Client: A phenylalanine sits among the helices at the site I care about, on UPF0342 protein SSU05_1260 from Streptococcus suis.

The target is: MSTNIYDIANELERAIRNLPEYKAVEAVKVSVEGNSEAKEILESYISFQKEIQSKLQAGEIPTEADQKKMLDFNKKVQGNPLLTEYFSKQQQLGTYVADLERIIFKPLNELL

My starting nanobody is: QVQLVESGGGLVQPGGSLRLSCAASGRFFFSDAINWVRQPPGKGLEWVSGIGAFGLFQTYADSVEGRFTIIRDNDKKMVYLQMTSLKTEDTAVYYCAKGLDLKTTSGLDYEGQGTQVTVSS

Backbone model:
């Protein structure tokens, strides 16, 4: 049977959206967006992470102030049940996606 | 199959800094959790730090929190461990490993030779 590879890709996309892991992230994301404290902490944390990543990629060493900010954010995240759940569900989804990625790219890796 | 290669170790005085690198091959890197573990002289493996899928979650052993920073560079397929305020107790061979659960050395998949970090006066 001849199958259009793009139809298969679209079926996979729909299947991913139906994963319990995907739905779990969706649900927690809605809860975080509806909680101003959690939302503000998450937005600030992501912004700070991008800042630190840029410094390290440019070869800079984190300052003592950067290190203190990281500790402060870790405490804020760990103290917020919605954020700890959000990161946990994101990790579970990411693991599943990593397995799918390996399957999809296996033929390409075999040609290298 | 993914190979993880560690580099960046060396000899440093107490209070110094080093950046360890973990280079990954293959396509899974953005989605896998990566861990650093270390083996001090004459001792077993000790979990140091982990970074989750997409770089959204970082964890650290109590002994290194605030001094070490784990970060991933998806474009270069690299994970780094930026170490600062190094102590003699940090002397060990450091390995990066594709991780299962964080804060454990059980079930970690590492095949690299590691990179030696020596902190000495």
């Amino acid at each position: 049977m001849s199958t259009n590879i793009y139809d298969i890709a679209n079926e996979l996309e729909r299947a991913i959206r139906n994963l319990p892991e995907y739905k779990a992230v969706e649900a927690v994301k809605v809860s975080v967006e509806g909680n101003s404290e959690a939302k503000e902490i998450l937005e600030s944390y992501i912004s700070f992470q991008k800042e630190i990543q840029s410094k390290l990629q440019a070869g800079e060493i984190p300052t003592e102030a950067d290190q203190k900010k990281m500790l402060d954010f870790n405490k804020k995240v760990q103290g917020n049940p919605l954020l700890t759940e959000y990161f946990s569900k994101q990790q579970q989804l990411g693991t599943y996606v990593a397995d799918l990625e390996r399957i999809i790219f296996k033929p390409l890796n075999e040609l290298l | 199959q993914v190979q993880l290669v560690e580099s960046g170790g060396g000899l440093v005085q107490p209070g110094g800094s080093l950046r360890l690198s973990c280079a990954a091959s293959g396509r899974f890197f953005f989605s896998d959790a990566i861990n650093w573990v270390r083996q001090p002289p004459g001792k077993g493996l000790e979990w140091v730090s982990g970074i989750g899928a997409f770089g959204l979650f970082q964890t650290y052993a109590d002994s290194v929190e605030g001094r070490f920073t784990i970060i991933r560079d998806n474009d270069k397929k690299m994970v780094y461990l930026q170490m600062t305020s190094l102590k003699t107790e940090d002397t060990a061979v450091y390995y990066c490993a594709k991780g299962l659960d964080l804060k454990t050395t059980s079930g970690l998949d590492y095949e690299g030779q590691g990179t030696q970090v020596t902190v000495s006066s």

Consultant: Numbering runs sequentially along each chain, without an antibody scheme. Every structure and binding change here is computed, and none is confirmed by measurement.

Client: My first candidate is p.Ser31Gly + p.Asp32Tyr. The starting nanobody has no reliable placement, so its contacts are unknown. Does this at least match it?

Consultant: Yes, it is predicted to surpass it slightly, and becomes the current lead. Gly31 grazes target Gly94 and Thr95, while Tyr32 rests on target Ala98. The ring may suit that small nonpolar surface, but either substitution could be responsible.

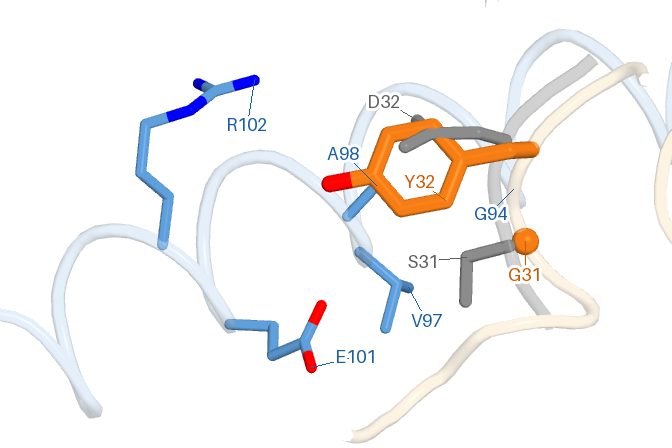
p.Ser31Gly + p.Asp32Tyr near target Gly94 and Ala98, with old side chains gray, new ones orange and target residues blue. These views use one predicted model apiece and draw its polar contacts as dashes; a bond that most other predictions lack is treated as absent in the text.

Client: Binder Phe28 lies against target Val97, Ala98 and Glu101. Which way does binding move with p.Phe28Leu?

Consultant: It stays about flat in the prediction, so the lead stands. This candidate cannot be placed reliably, so contacts offer no explanation.

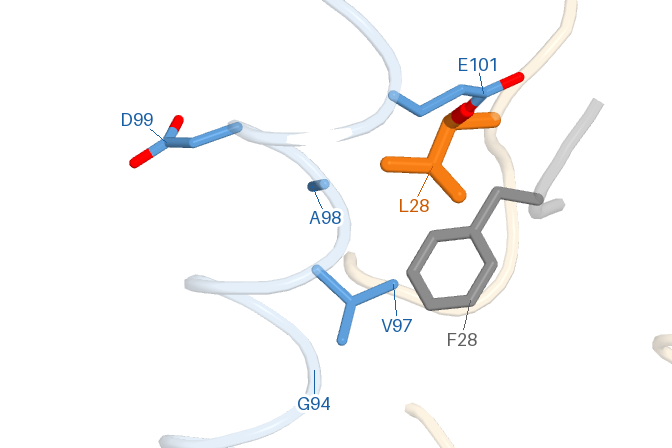
p.Phe28Leu beside target Val97, Ala98 and Glu101.

Client: Binder Gln58 hydrogen-bonds to target Tyr45 and Gln49. Binder Leu100 touches target Thr95, and its backbone bonds to target Gln91. Could p.Gln58Thr + p.Leu100Lys weaken the interaction?

Consultant: Unlikely; a slight strengthening is predicted, and both carry forward. Thr58 only brushes target Tyr45, Gln49 and Asn74. Lys100 keeps the Thr95 contact and forms a salt bridge with target Asp99, which may outweigh the lost hydrogen bonds.

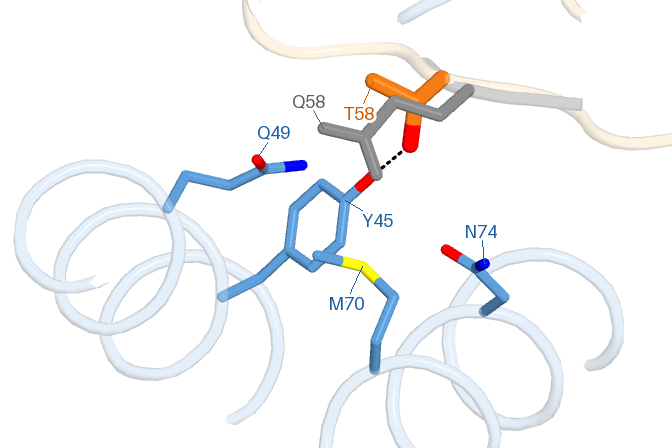
p.Gln58Thr beside target Tyr45, Gln49 and Asn74.

Client: Binder Phe57 leans on target Phe87, while Thr58 has just those light contacts. How does p.Phe57Tyr + p.Thr58Gln change affinity?

Consultant: Predicted affinity is about unchanged, so neither is kept. Tyr57 meets target Val77 and Phe87, and Gln58 regains its hydrogen bonds. However, binder Leu56 leaves target Phe87 and binder Phe28 leaves target Glu101, so gains and losses may cancel.

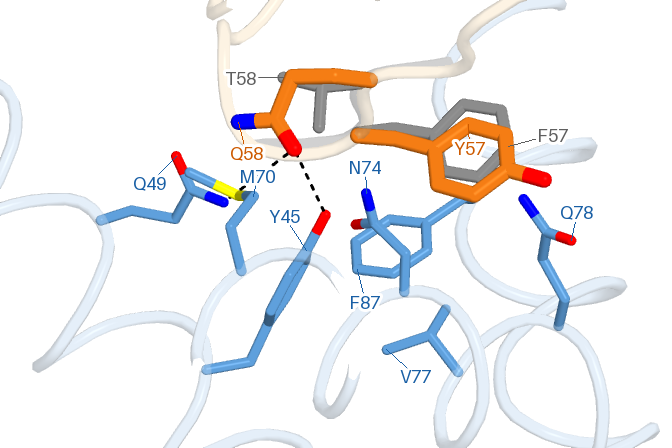
p.Phe57Tyr + p.Thr58Gln among target Tyr45, Gln49, Val77 and Phe87.

Client: Binder Leu56 touches target Ile46 and Phe87, with backbone bonds to target Tyr45 and Gln49. Is p.Leu56Ile expected to enhance or reduce affinity?

Consultant: It is expected to enhance it greatly, and this becomes the current lead. Ile56 nestles among target Tyr45, Ile46, Gln49, Lys50 and Phe87, keeping the backbone bond to Gln49. Binder Thr58 and Glu65 gain hydrogen bonds to target Gln49 and Asn74, respectively. Isoleucine is the same size as leucine but branches nearer the backbone, so a better shape match is the likely reason.

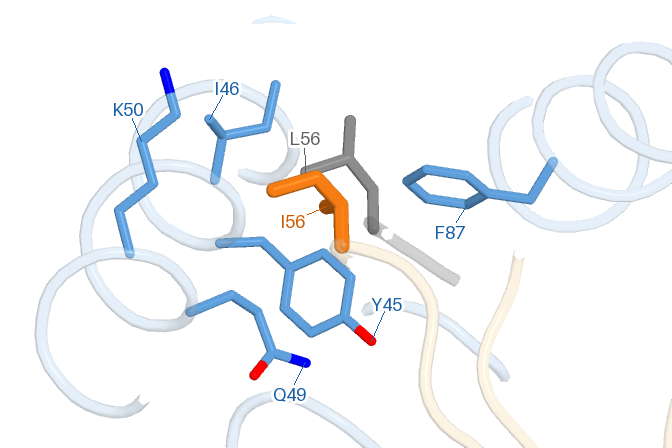
p.Leu56Ile among target Tyr45, Ile46, Gln49, Lys50 and Phe87.

Client: Binder Phe57 now contacts target Val77 and Phe87. Is p.Phe57Trp a stronger binder than the current lead?

Consultant: Yes, it is predicted to be stronger, and takes over. Trp57 covers target Phe87 and Ser88. The backbones of binder Ile56 and Ile70 gain bonds to target Tyr45 and Gln53, though binder Asp73 loses its bond to target Gln57. The larger ring may settle the neighboring surface more favorably.

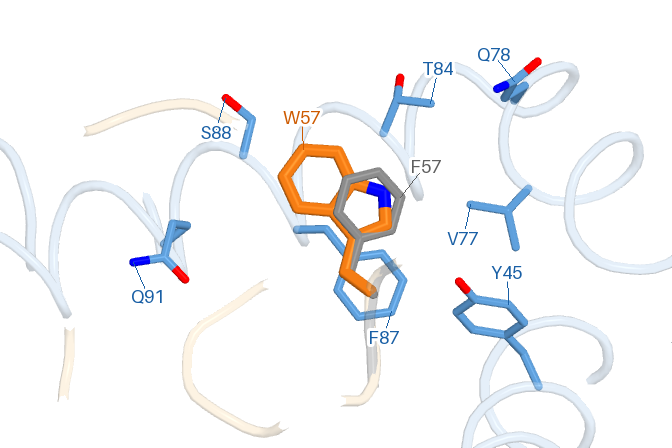
p.Phe57Trp beside target Val77, Phe87 and Ser88.

Client: Consider p.Phe28Pro + p.Tyr32Asp + p.Ala53Phe + p.Trp57Tyr. Phe28 touches target Glu101, Arg102, Phe105 and Asn109. Tyr32 touches target Thr95 and Ala98 and bonds to Asp99. Ala53's backbone bonds to target Gln91, and Trp57 sits as you describe. Does this at least equal the lead?

Consultant: Yes, it is modelled as a match, but is not adopted. Phe53 adds packing against target Gln91 and Gly94, and Tyr57 meets target Tyr45, Val77 and Phe87. Pro28 reaches only target Ala98 and Glu101, and Asp32 makes scant contact, possibly offsetting the additions.

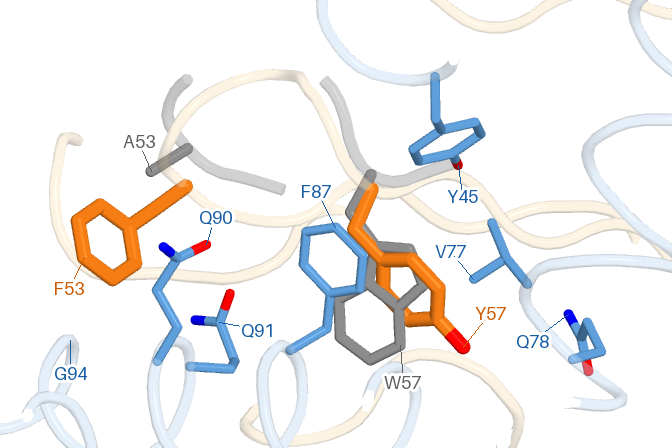
p.Ala53Phe + p.Trp57Tyr near target Tyr45, Phe87, Gln91 and Gly94.

Client: Binder Trp57 still covers target Phe87 and Ser88, and binder Asp101 has no lasting contact. Where does p.Trp57Tyr + p.Asp101Glu move binding?

Consultant: Essentially nowhere, by prediction, so the lead holds. Tyr57 lies against target Val77 and Phe87, apparently an adequate replacement. The binder's new Glu101 finds no steady partner either.

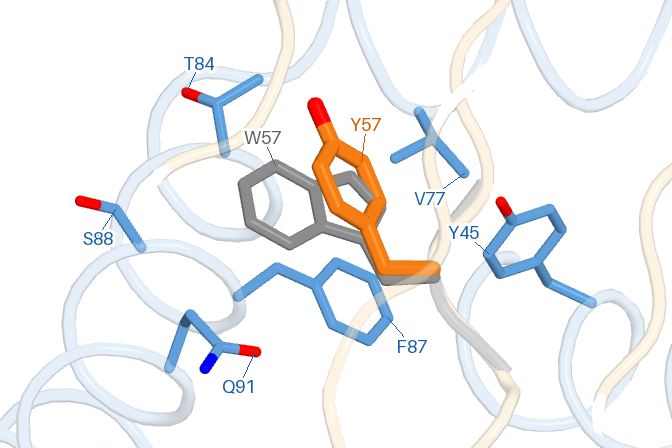
p.Trp57Tyr beside target Val77, Phe87 and Ser88.

Client: Could p.Phe28Pro + p.Trp57Tyr weaken things? It replaces the rings lying against target Phe105 and Phe87.

Consultant: Unlikely; computed binding stays similar, and the lead is unchanged. Pro28 contacts target Ala98, Glu101 and Arg102, and Tyr57 again meets target Val77 and Phe87. Binder Arg27 gains a salt bridge to target Glu101, perhaps compensating as binder Tyr32 loses target Thr95 and Asp99.

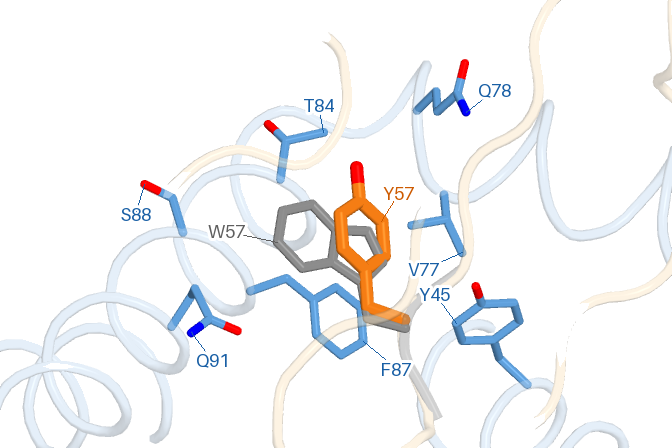
p.Trp57Tyr among target Tyr45, Val77 and Phe87.

Client: How does p.Phe28Tyr change affinity, given that Phe28 spans target Glu101, Arg102, Phe105 and Asn109?

Consultant: It is expected to leave it about the same, and is not kept. Tyr28 touches and hydrogen-bonds to target Arg102 but gives up the other contacts, plausibly an even trade.

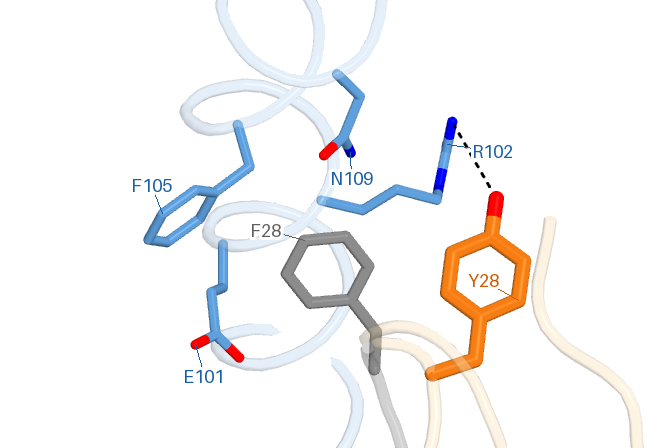
p.Phe28Tyr beside target Glu101, Arg102, Phe105 and Asn109.

Client: Binder Thr58 bonds to target Gln49 and, through its backbone, to target Tyr45. Binder Gly99 skims target Thr95. Should p.Thr58Asn + p.Gly99Leu enhance or reduce affinity?

Consultant: A large reduction is expected, so both are dropped. No reliable placement emerges. Asparagine might disrupt threonine's bonds, or leucine might crowd a spot suited to glycine; the effects cannot be separated.

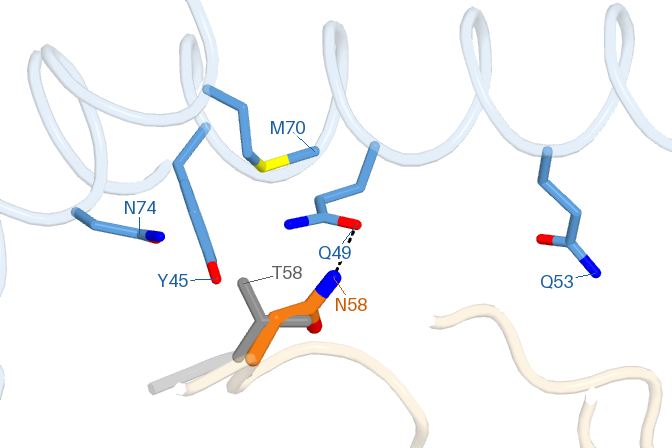
p.Thr58Asn near target Tyr45, Gln49 and Asn74.

Client: Binder Gly31's backbone bonds to target Gln91, and Thr58 holds target Tyr45 and Gln49. Is p.Gly31Ser + p.Thr58Gln stronger than the current lead?

Consultant: No, it is predicted to be far weaker and is set aside, again without a dependable placement. Gln58 is tolerated in an earlier candidate, which hints that position 31 needs glycine's smallness or flexibility. But that candidate lacks Ile56 and Trp57, so either reversal could matter here.

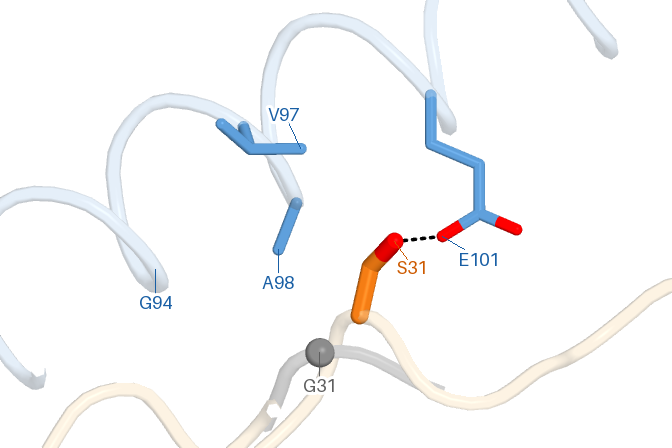
p.Gly31Ser near target Gly94, Val97 and Ala98.

Client: Does p.Trp57Tyr alone, replacing the ring on target Phe87 and Ser88, at least match the lead?

Consultant: Yes, it is predicted to match it, so Trp57 stays. Tyr57 contacts target Tyr45, Val77 and Phe87 and hydrogen-bonds to target Gln78, which may make up for its smaller ring.

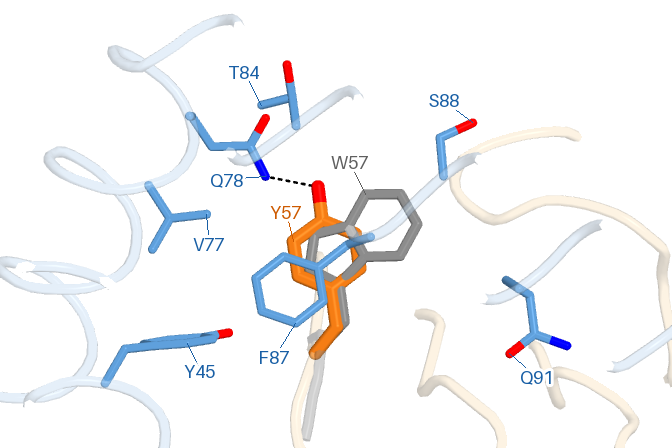
p.Trp57Tyr beside target Tyr45, Val77, Gln78 and Phe87.

Client: Which way does binding move with p.Phe28Pro + p.Ala53Phe + p.Trp57Tyr + p.Thr105Leu? Phe28 lies along the helix around target Arg102, Ala53 bonds to target Gln91, Trp57 covers target Phe87, and binder Thr105 has no steady partner.

Consultant: Upward, by prediction, making this the current lead. Phe53 keeps the backbone bond and presses against target Gln91, Leu93 and Gly94. Pro28 meets target Ala98, Glu101 and Arg102, binder Arg27 and Phe29 engage target Glu101, and Tyr57 contacts target Tyr45, Val77 and Phe87.

Since p.Phe28Pro + p.Trp57Tyr is neutral, Phe53's added packing is a plausible contributor. Yet Phe53 also appears in a neutral candidate carrying Asp32 and Thr105, so context matters. Leu105 has no steady contact, but cannot be ruled out.

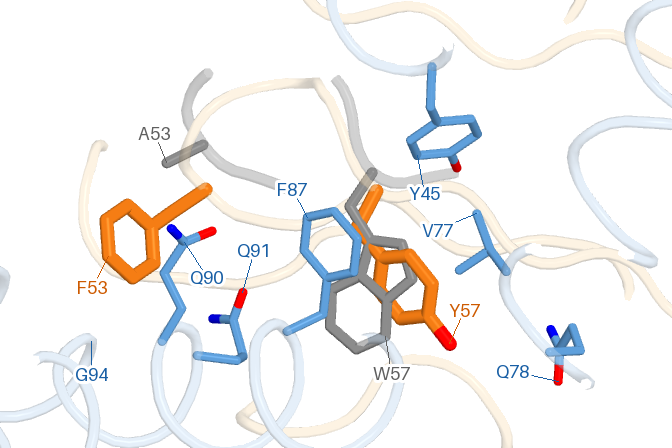
p.Ala53Phe + p.Trp57Tyr among target Val77, Phe87, Gln91 and Gly94.

Client: Which design is best overall?

Consultant: That one, with a confidently modelled interface and predicted binding far better than the start.

Its sequence is: QVQLVESGGGLVQPGGSLRLSCAASGRPFFGYAINWVRQPPGKGLEWVSGIGFFGIYTTYADSVEGRFTIIRDNDKKMVYLQMTSLKTEDTAVYYCAKGKDLKTLSGLDYEGQGTQVTVSS

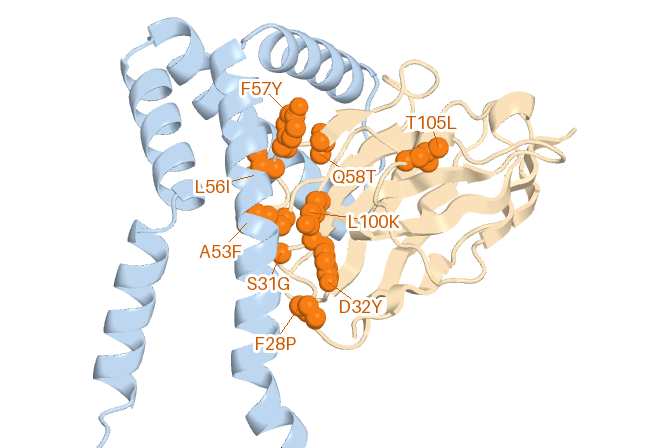
The final complex, with the target pale blue, the binder pale orange and side chains that differ from the start as orange spheres.

Client: So what does this target want?

Consultant: The predictions most clearly favor isoleucine at binder position 56, fitted among target Tyr45, Ile46 and Phe87. Beside it they favor an aromatic at 57, where tryptophan and tyrosine do about equally well, and threonine at 58, bonding to target Tyr45 and Gln49.

Along the helix from target Gln91 to Glu101, they favor binder Gly31, Phe53 and a charge pair between binder Arg27 and target Glu101, though that evidence comes from combined substitutions. Binder Tyr32 and Lys100 accompany slight gains but are not among the final contacts, and position 28 tolerates several side chains.

They argue against p.Thr58Asn + p.Gly99Leu and p.Gly31Ser + p.Thr58Gln, each of which replaces that threonine while enlarging a glycine close to the target.